Target, a DNA cytosine methyltransferase or one domain of it: MEKKVLIACEESQTICKAFRELGIEAYSCDLQKCSGGHPEWHIQGDAIKEAYSGKYMLMVGHPPCTFISYAGTQSWNLPGRAFKRLEALQFFAKLWEAPIPFICLENPKSCASPTIAKYNQEIQPYYFGDAHQKTTWLWLKNLPLLTYNLTENLFEKQTSCGKPEPLSQDNTGKKRYFSDSKNRSSKSRSKSFTGIANAMAEQWIPILNDFNNNNTMK

Starting binder, a nanobody of 124 residues: QVQLVESGGGSVQAGGSLRLSCAASGSTLSDYIMAWFRQAPGKGREGVAVILGIALYADAVKGRFTISQDNAKNTLYLQMNSLKPEDTAMYYCAAADRNVVIKKFFSDSSYDYWGQGTQVTVSS

The two are predicted to dock like this:
Amino acid sequence: MEKKVLIACEESQTICKAFRELGIEAYSCDLQKCSGGHPEWHIQGDAIKEAYSGKYMLMVGHPPCTFISYAGTQSWNLPGRAFKRLEALQFFAKLWEAPIPFICLENPKSCASPTIAKYNQEIQPYYFGDAHQKTTWLWLKNLPLLTYNLTENLFEKQTSCGKPEPLSQDNTGKKRYFSDSKNRSSKSRSKSFTGIANAMAEQWIPILNDFNNNNTMK
Amino acid sequence: QVQLVESGGGSVQAGGSLRLSCAASGSTLSDYIMAWFRQAPGKGREGVAVILGIALYADAVKGRFTISQDNAKNTLYLQMNSLKPEDTAMYYCAAADRNVVIKKFFSDSSYDYWGQGTQVTVSS
């Protein structure tokens, strides 16, 4: 089986690039055009169709979370939102059930856990050297947990950075963080996390290599 | 802990078919890498088929056997067609946690949970 990687629902190409930098044939797939600068690595189209193509050994997916995230529960009773939540859960389930040996799905805390499958790992970007705090859940099929080091020990270097520093501090000592800014752009709020992406590529590529070396049908 | 129970074994003439079932309880099959193994008398236990988002088969059974999984019934299947006398063995259902790193999917040491087996006998 060819070592092809699908990054589903990713227009930024952050994870796609992390795999490509380590020599893996990775493709981003999104309804939107890519913003990562490599249209030759991008499939503009339906991520479900691509996930079911039979081409990929690993998928890392970012299914839309707007209607299933617990951060948005105040809006769940608005007209039409129950249907959108069911559609988003169906999309999540279709990616989770794709015919791909290794799957990671990434979302914030969401109702996909009690509804589709329990998440396996909770992480923060700063665990991997990205100076951001954003609780992130990973659903992992046939993949080990991502490893990280919050402190340095005798045999391993620290991979984390400190919790994000505030953007400003007022005269009373109250701290303001990036996510608190009223003027932050949508691009800055959707900032990609290269530390997590590099960890995925570095830790999961060896698993893809071992699969081909030990378990090919020939 | 998952508990696995095989059924559907029996005696059949060469060229015949059997369908094995593996009913799981205590856990959901979708949380595991599932496989079929077999052990002929006097031989070691060998991998037959593995389901890992896709189906993988040992060369000896490729094109004749089909592994499938019904998550709604929490049941793993092995459809065995064009059976040969050398397919005679005790057949086992096996499971490993899906987040465990497995290098050798056809090695019995890769799997932690096992059924008691079901006998398949193929006569000439």

The site centres on target P99, P101, F211 and the loop from K141 to P144. From the binder's CDR2, L52 rests on target P101, N142 and F211, I54 on M1, P99 and P101, and L56 on F211. From its CDR3, R98 meets target K141 and N142, V101 meets P144, and K103 and F105 reach the helix carrying D210, F211 and N215. Numbering runs sequentially along each chain and follows no antibody scheme. Every structure and binding effect described here is computed rather than measured.

## Round 1: I54Y and Y57R

The I54Y, Y57R variant is predicted to bind less strongly than the start, which remains the running best. Binder I54 packs against target M1, P99 and P101, while binder Y57 only grazes target M217. The variant has no reliable pose, so neither the new ring nor the new charge can be singled out.

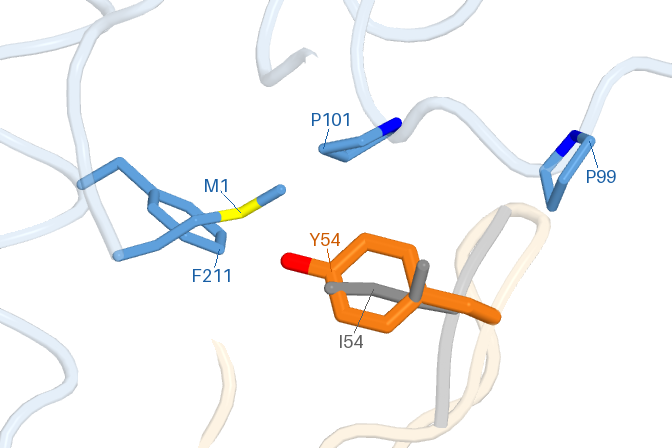
Binder I54Y beside target M1, P99, P101 and F211, with the old side chain gray, the new one orange and the target's residues blue. Only one of the repeated predictions is pictured each time, with dashes for its possible hydrogen bonds; the text goes by what most predictions agree on, which may be fewer bonds.

## Round 2: F105L

Benchmarked against the running best, the F105L variant ranks higher for predicted binding and takes its place. Like the phenylalanine, leucine packs on target F211 and N215 and keeps a backbone hydrogen bond to N215. Elsewhere, binder V101 gains target L143, while binder I33 and D59 lose target N142 and K218. The smaller hydrophobic side chain may let CDR3 settle better.

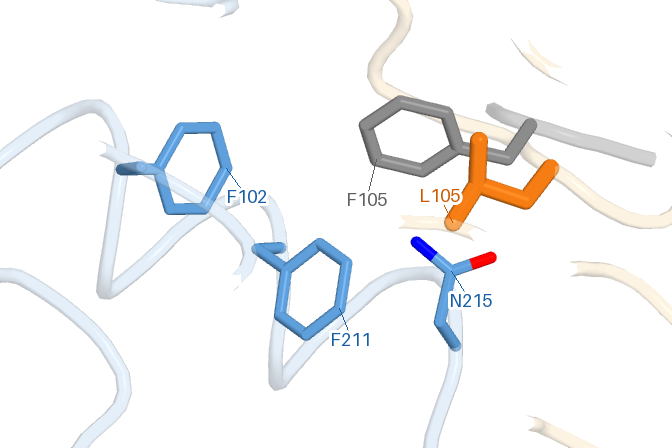
Binder F105L beside target F102, F211 and N215.

## Round 3: G53Q and K103N

Predicted binding verdict, G53Q with K103N in the binder: much worsened. Binder G53 lies just against target P99, I100 and P101, where a side chain may lack room. Binder K103 forms a salt bridge with target D210, which neutral asparagine cannot reproduce. Either could matter, and no dependable pose emerges to separate them.

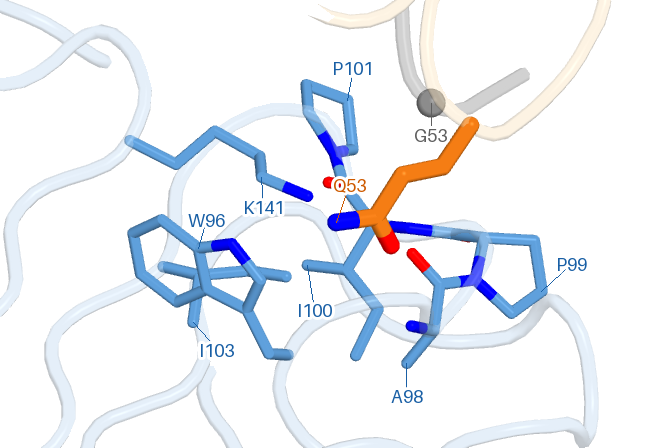
Binder G53Q laid onto the earlier design's pose, near target P99, I100 and P101.

## Round 4: L52F and K104Y

The L52F, K104Y variant probably binds more strongly, by the computation, and becomes the running best. Binder F52 keeps the leucine's contacts with target P101, N142 and F211 and adds F102, suggesting that a ring fills this largely hydrophobic patch better. Binder Y104 packs on target N214 as the lysine did, and binder V101 loses target L143. The credit belongs to the pair.

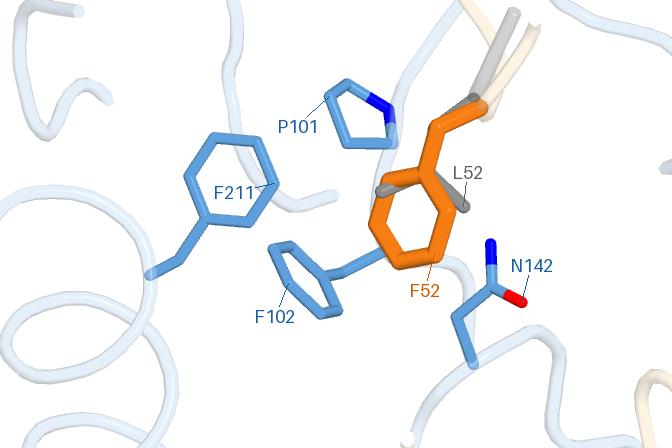
Binder L52F among target P101, F102, N142 and F211.

## Round 5: F52A and Y104K

Against the running best, the F52A, Y104K variant ranks far lower for predicted binding, with no trustworthy pose. Alanine is probably too short to span target P101, F102, N142 and F211. Binder position 104, against target N214, merely regains a lysine that earlier designs tolerate, so suspicion falls mainly on position 52.

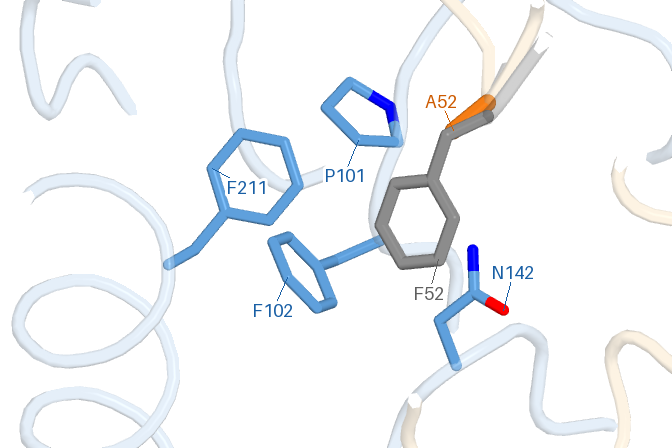
Binder F52A among target P101, F102, N142 and F211.

## Round 6: F52D

Predicted binding verdict, F52D in the binder: much worsened. The model finds no convincing pose, and here a single change is responsible. Aspartate likely gives up the ring's packing on target P101, F102 and F211 while bringing a charge that is costly to bury among them.

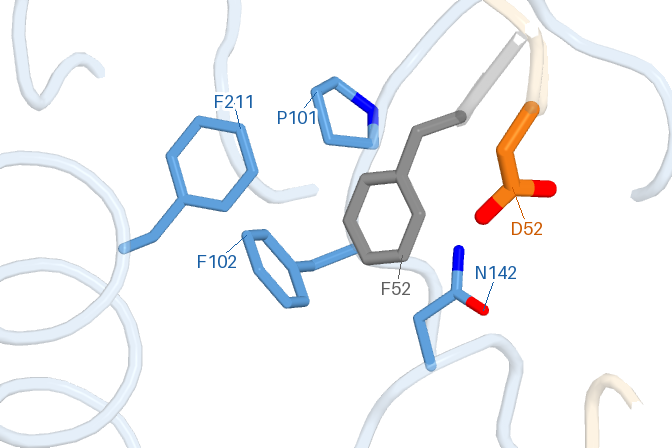
Binder F52D laid onto the earlier design's pose, near target P101, F102, N142 and F211.

## Round 7: I54W and D112T

The I54W, D112T variant is expected to bind far less strongly. In the running best, binder I54 sits on target M1, P99 and P101, and D112, in CDR3, has no lasting target contact. Without a reliable pose, the contacts cannot say whether the larger side chain, the lost charge or their combination is responsible.

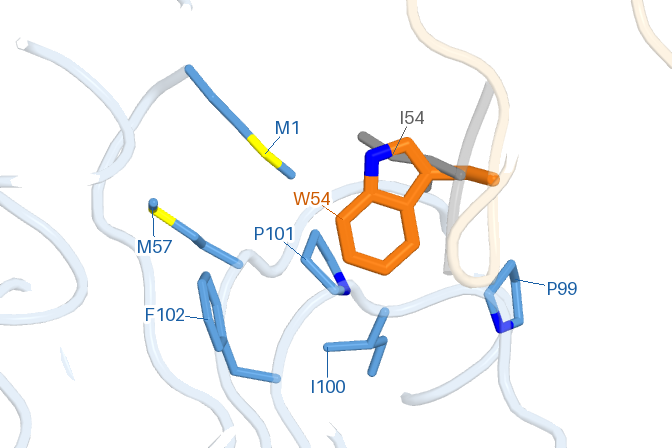
Binder I54W laid onto the earlier design's pose, near target M1, M57, P99 and P101.

## Round 8: V101W

Compared with the running best, the V101W variant ranks far lower for predicted binding. Binder V101 packs on target P144, and tryptophan leaves the model unable to place the binder with confidence. Both side chains are hydrophobic, so the likely problem is excess bulk against this target loop.

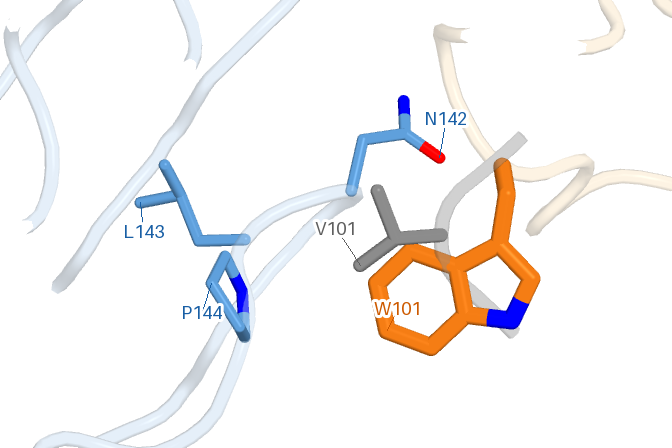
Binder V101W beside target N142, L143 and P144.

## Round 9: I54N and S109D

Predicted binding verdict, I54N with S109D in the binder: much worsened. Asparagine only brushes target M1, P99 and P101, where isoleucine packs. Binder L56 also loses target F211, though binder R98 gains packing on target K141. Binder position 109 makes no steady contact either way, which points tentatively to a small polar side chain suiting the methionine and prolines poorly.

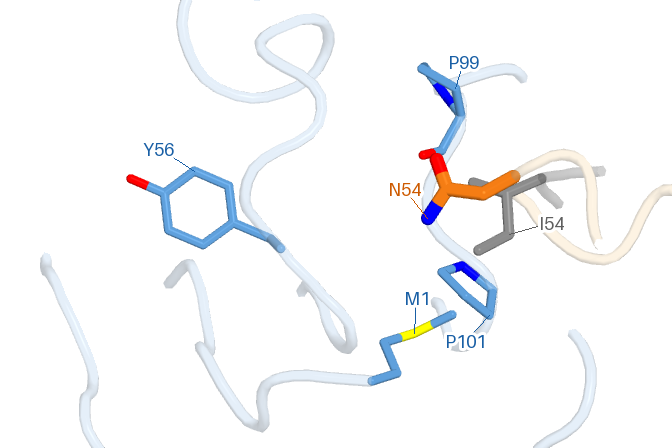
Binder I54N beside target M1, Y56, P99 and P101.

## Round 10: I54L and R98W

The I54L, R98W variant is predicted to bind far less strongly. Leucine retains the packing on target M1, P99 and P101, and binder W98 packs on target K141, which the arginine only skims in the running best. These contacts do not explain the drop.

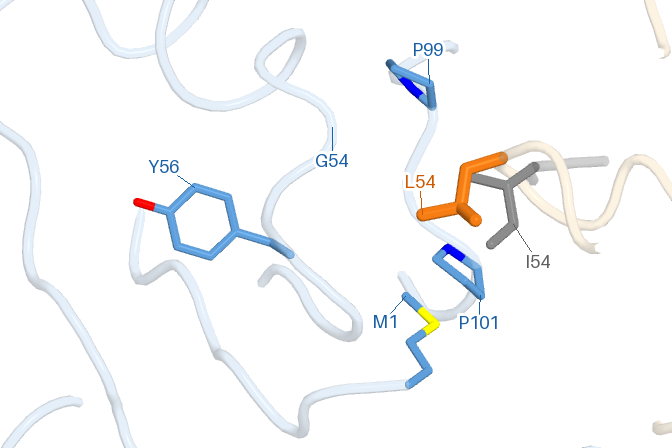
Binder I54L beside target M1, G54, Y56, P99 and P101.

## Round 11: F52V and F106L

Benchmarked against the running best, the F52V, F106L variant ranks far lower for predicted binding. Binder V52 holds target P101 and F211 but loses F102 and N142, and binder I54 slips off target P99. Binder position 106 grazes target N215 before and after. The likelier cause is that valine, though hydrophobic, is too small for the space at 52.

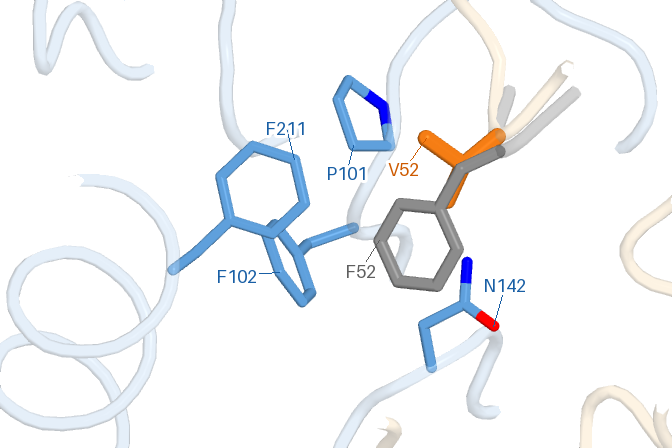
Binder F52V among target P101, F102, N142 and F211.

## Round 12: I54W and L56F

Predicted binding verdict, I54W with L56F in the binder: improved, making this the running best. Binder W54 keeps target M1 and P101, adds target Y56 and M57, and hydrogen-bonds to the backbone of target G54 and P99. Tryptophan offers both a broad face and a ring NH, which isoleucine lacks. Binder F56 keeps target F211 and adds M1.

In CDR3, binder V101 regains target L143, and binder R98 packs on target K141, despite bringing two positive charges close. Since I54W also features in round 7, its effect seems to depend on its partner: F56 may support it, or D112T may have been harmful.

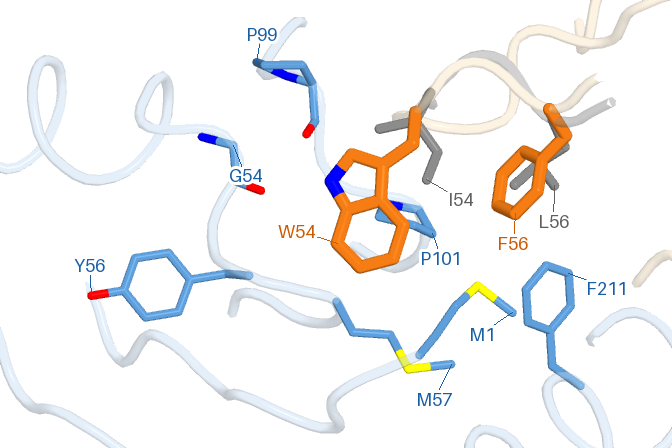
Binder I54W and L56F among target M1, G54, Y56, M57, P99, P101 and F211.

## Round 13: G53N and R98V

The G53N, R98V variant is expected to bind far less strongly and has no dependable pose. Binder R98 packs on target K141 and shares a backbone hydrogen bond with N142. Valine removes the charge clash with K141 but may also give up that packing. Meanwhile, asparagine at binder position 53 may crowd target P99, I100 and P101.

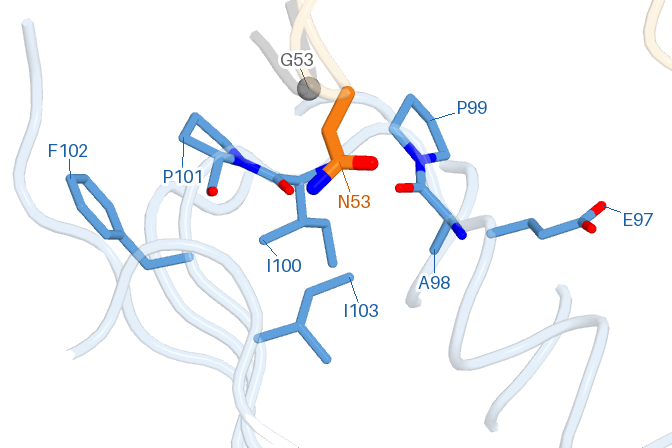
Binder G53N laid onto the earlier design's pose, near target P99, I100, P101 and F102.

## Round 14: Y104L and F106E

Next to the running best, the Y104L, F106E variant ranks far lower for predicted binding. Binder Y104 packs on target N214, and binder F106 on target K218. Glutamate could in principle pair with that lysine, but no credible pose appears. Losing two rings may weaken the packing or reshape CDR3.

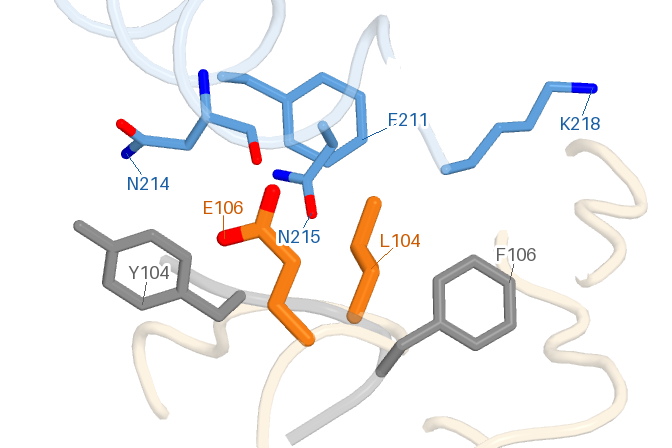
Binder Y104L and F106E laid onto the earlier design's pose, near target F211, N214, N215 and K218.

## Round 15: S30N and G53S

Predicted binding verdict, S30N with G53S in the binder: much worsened, with no reliable pose. Binder S30, in CDR1, only brushes target E97 and K141. All three replacements of binder G53 fare badly, even small serine, suggesting that the loop needs glycine's size or flexibility beside target P99 to P101. Each comes with a second change, so this remains an inference.

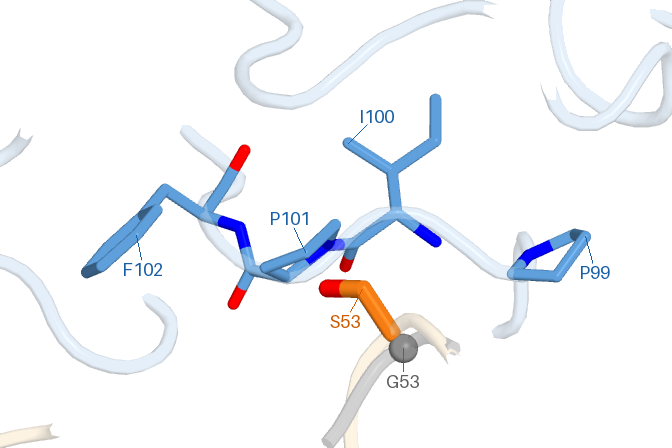
Binder G53S laid onto the earlier design's pose, near target P99, I100, P101 and F102.

## The final design and what the target wants

The best design overall comes from round 12 and carries L52F, I54W, L56F, K104Y and F105L. It ranks far above the start for predicted binding, with a moderately confident modelled interface.

Final sequence: QVQLVESGGGSVQAGGSLRLSCAASGSTLSDYIMAWFRQAPGKGREGVAVIFGWAFYADAVKGRFTISQDNAKNTLYLQMNSLKPEDTAMYYCAAADRNVVIKYLFSDSSYDYWGQGTQVTVSS

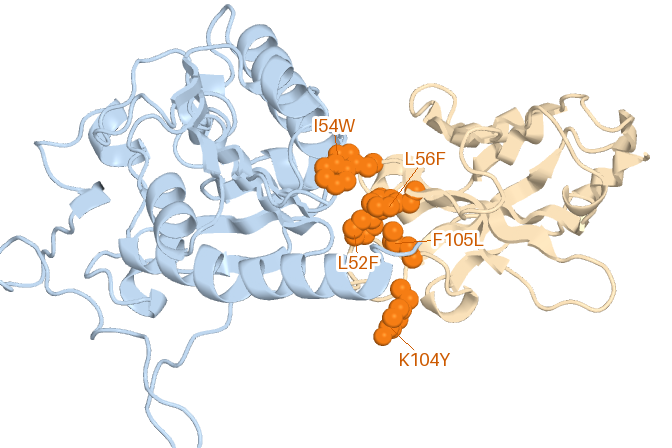
The whole final complex, with the target pale blue, the binder pale orange and the side chains that differ from the start as orange spheres.

The predictions favor an aromatic CDR2 over the target's hydrophobic patch. Binder position 52 wants a large nonpolar side chain, phenylalanine in the best design, against target P101, F102 and F211. Binder W54 and F56 are favored as a pair, covering target M1, Y56, M57 and F211 and adding hydrogen bonds to the target backbone. Glycine is best kept at binder position 53.

In the binder's CDR3, the predictions favor compact hydrophobic side chains at 101, on target L143 and P144, and at 105, on target F211 and N215. The backbone hydrogen bonds from binder 103 and 105 to target N215 are worth preserving. So, on less direct evidence, are binder R98 against target K141 and the rings of binder Y104 and F106 against target N214 and K218.

The clearest things to avoid in the binder, each tested alone, are aspartate at 52 and tryptophan at 101. Paired changes also argue against small side chains at 52, asparagine at 54 and any side chain at 53.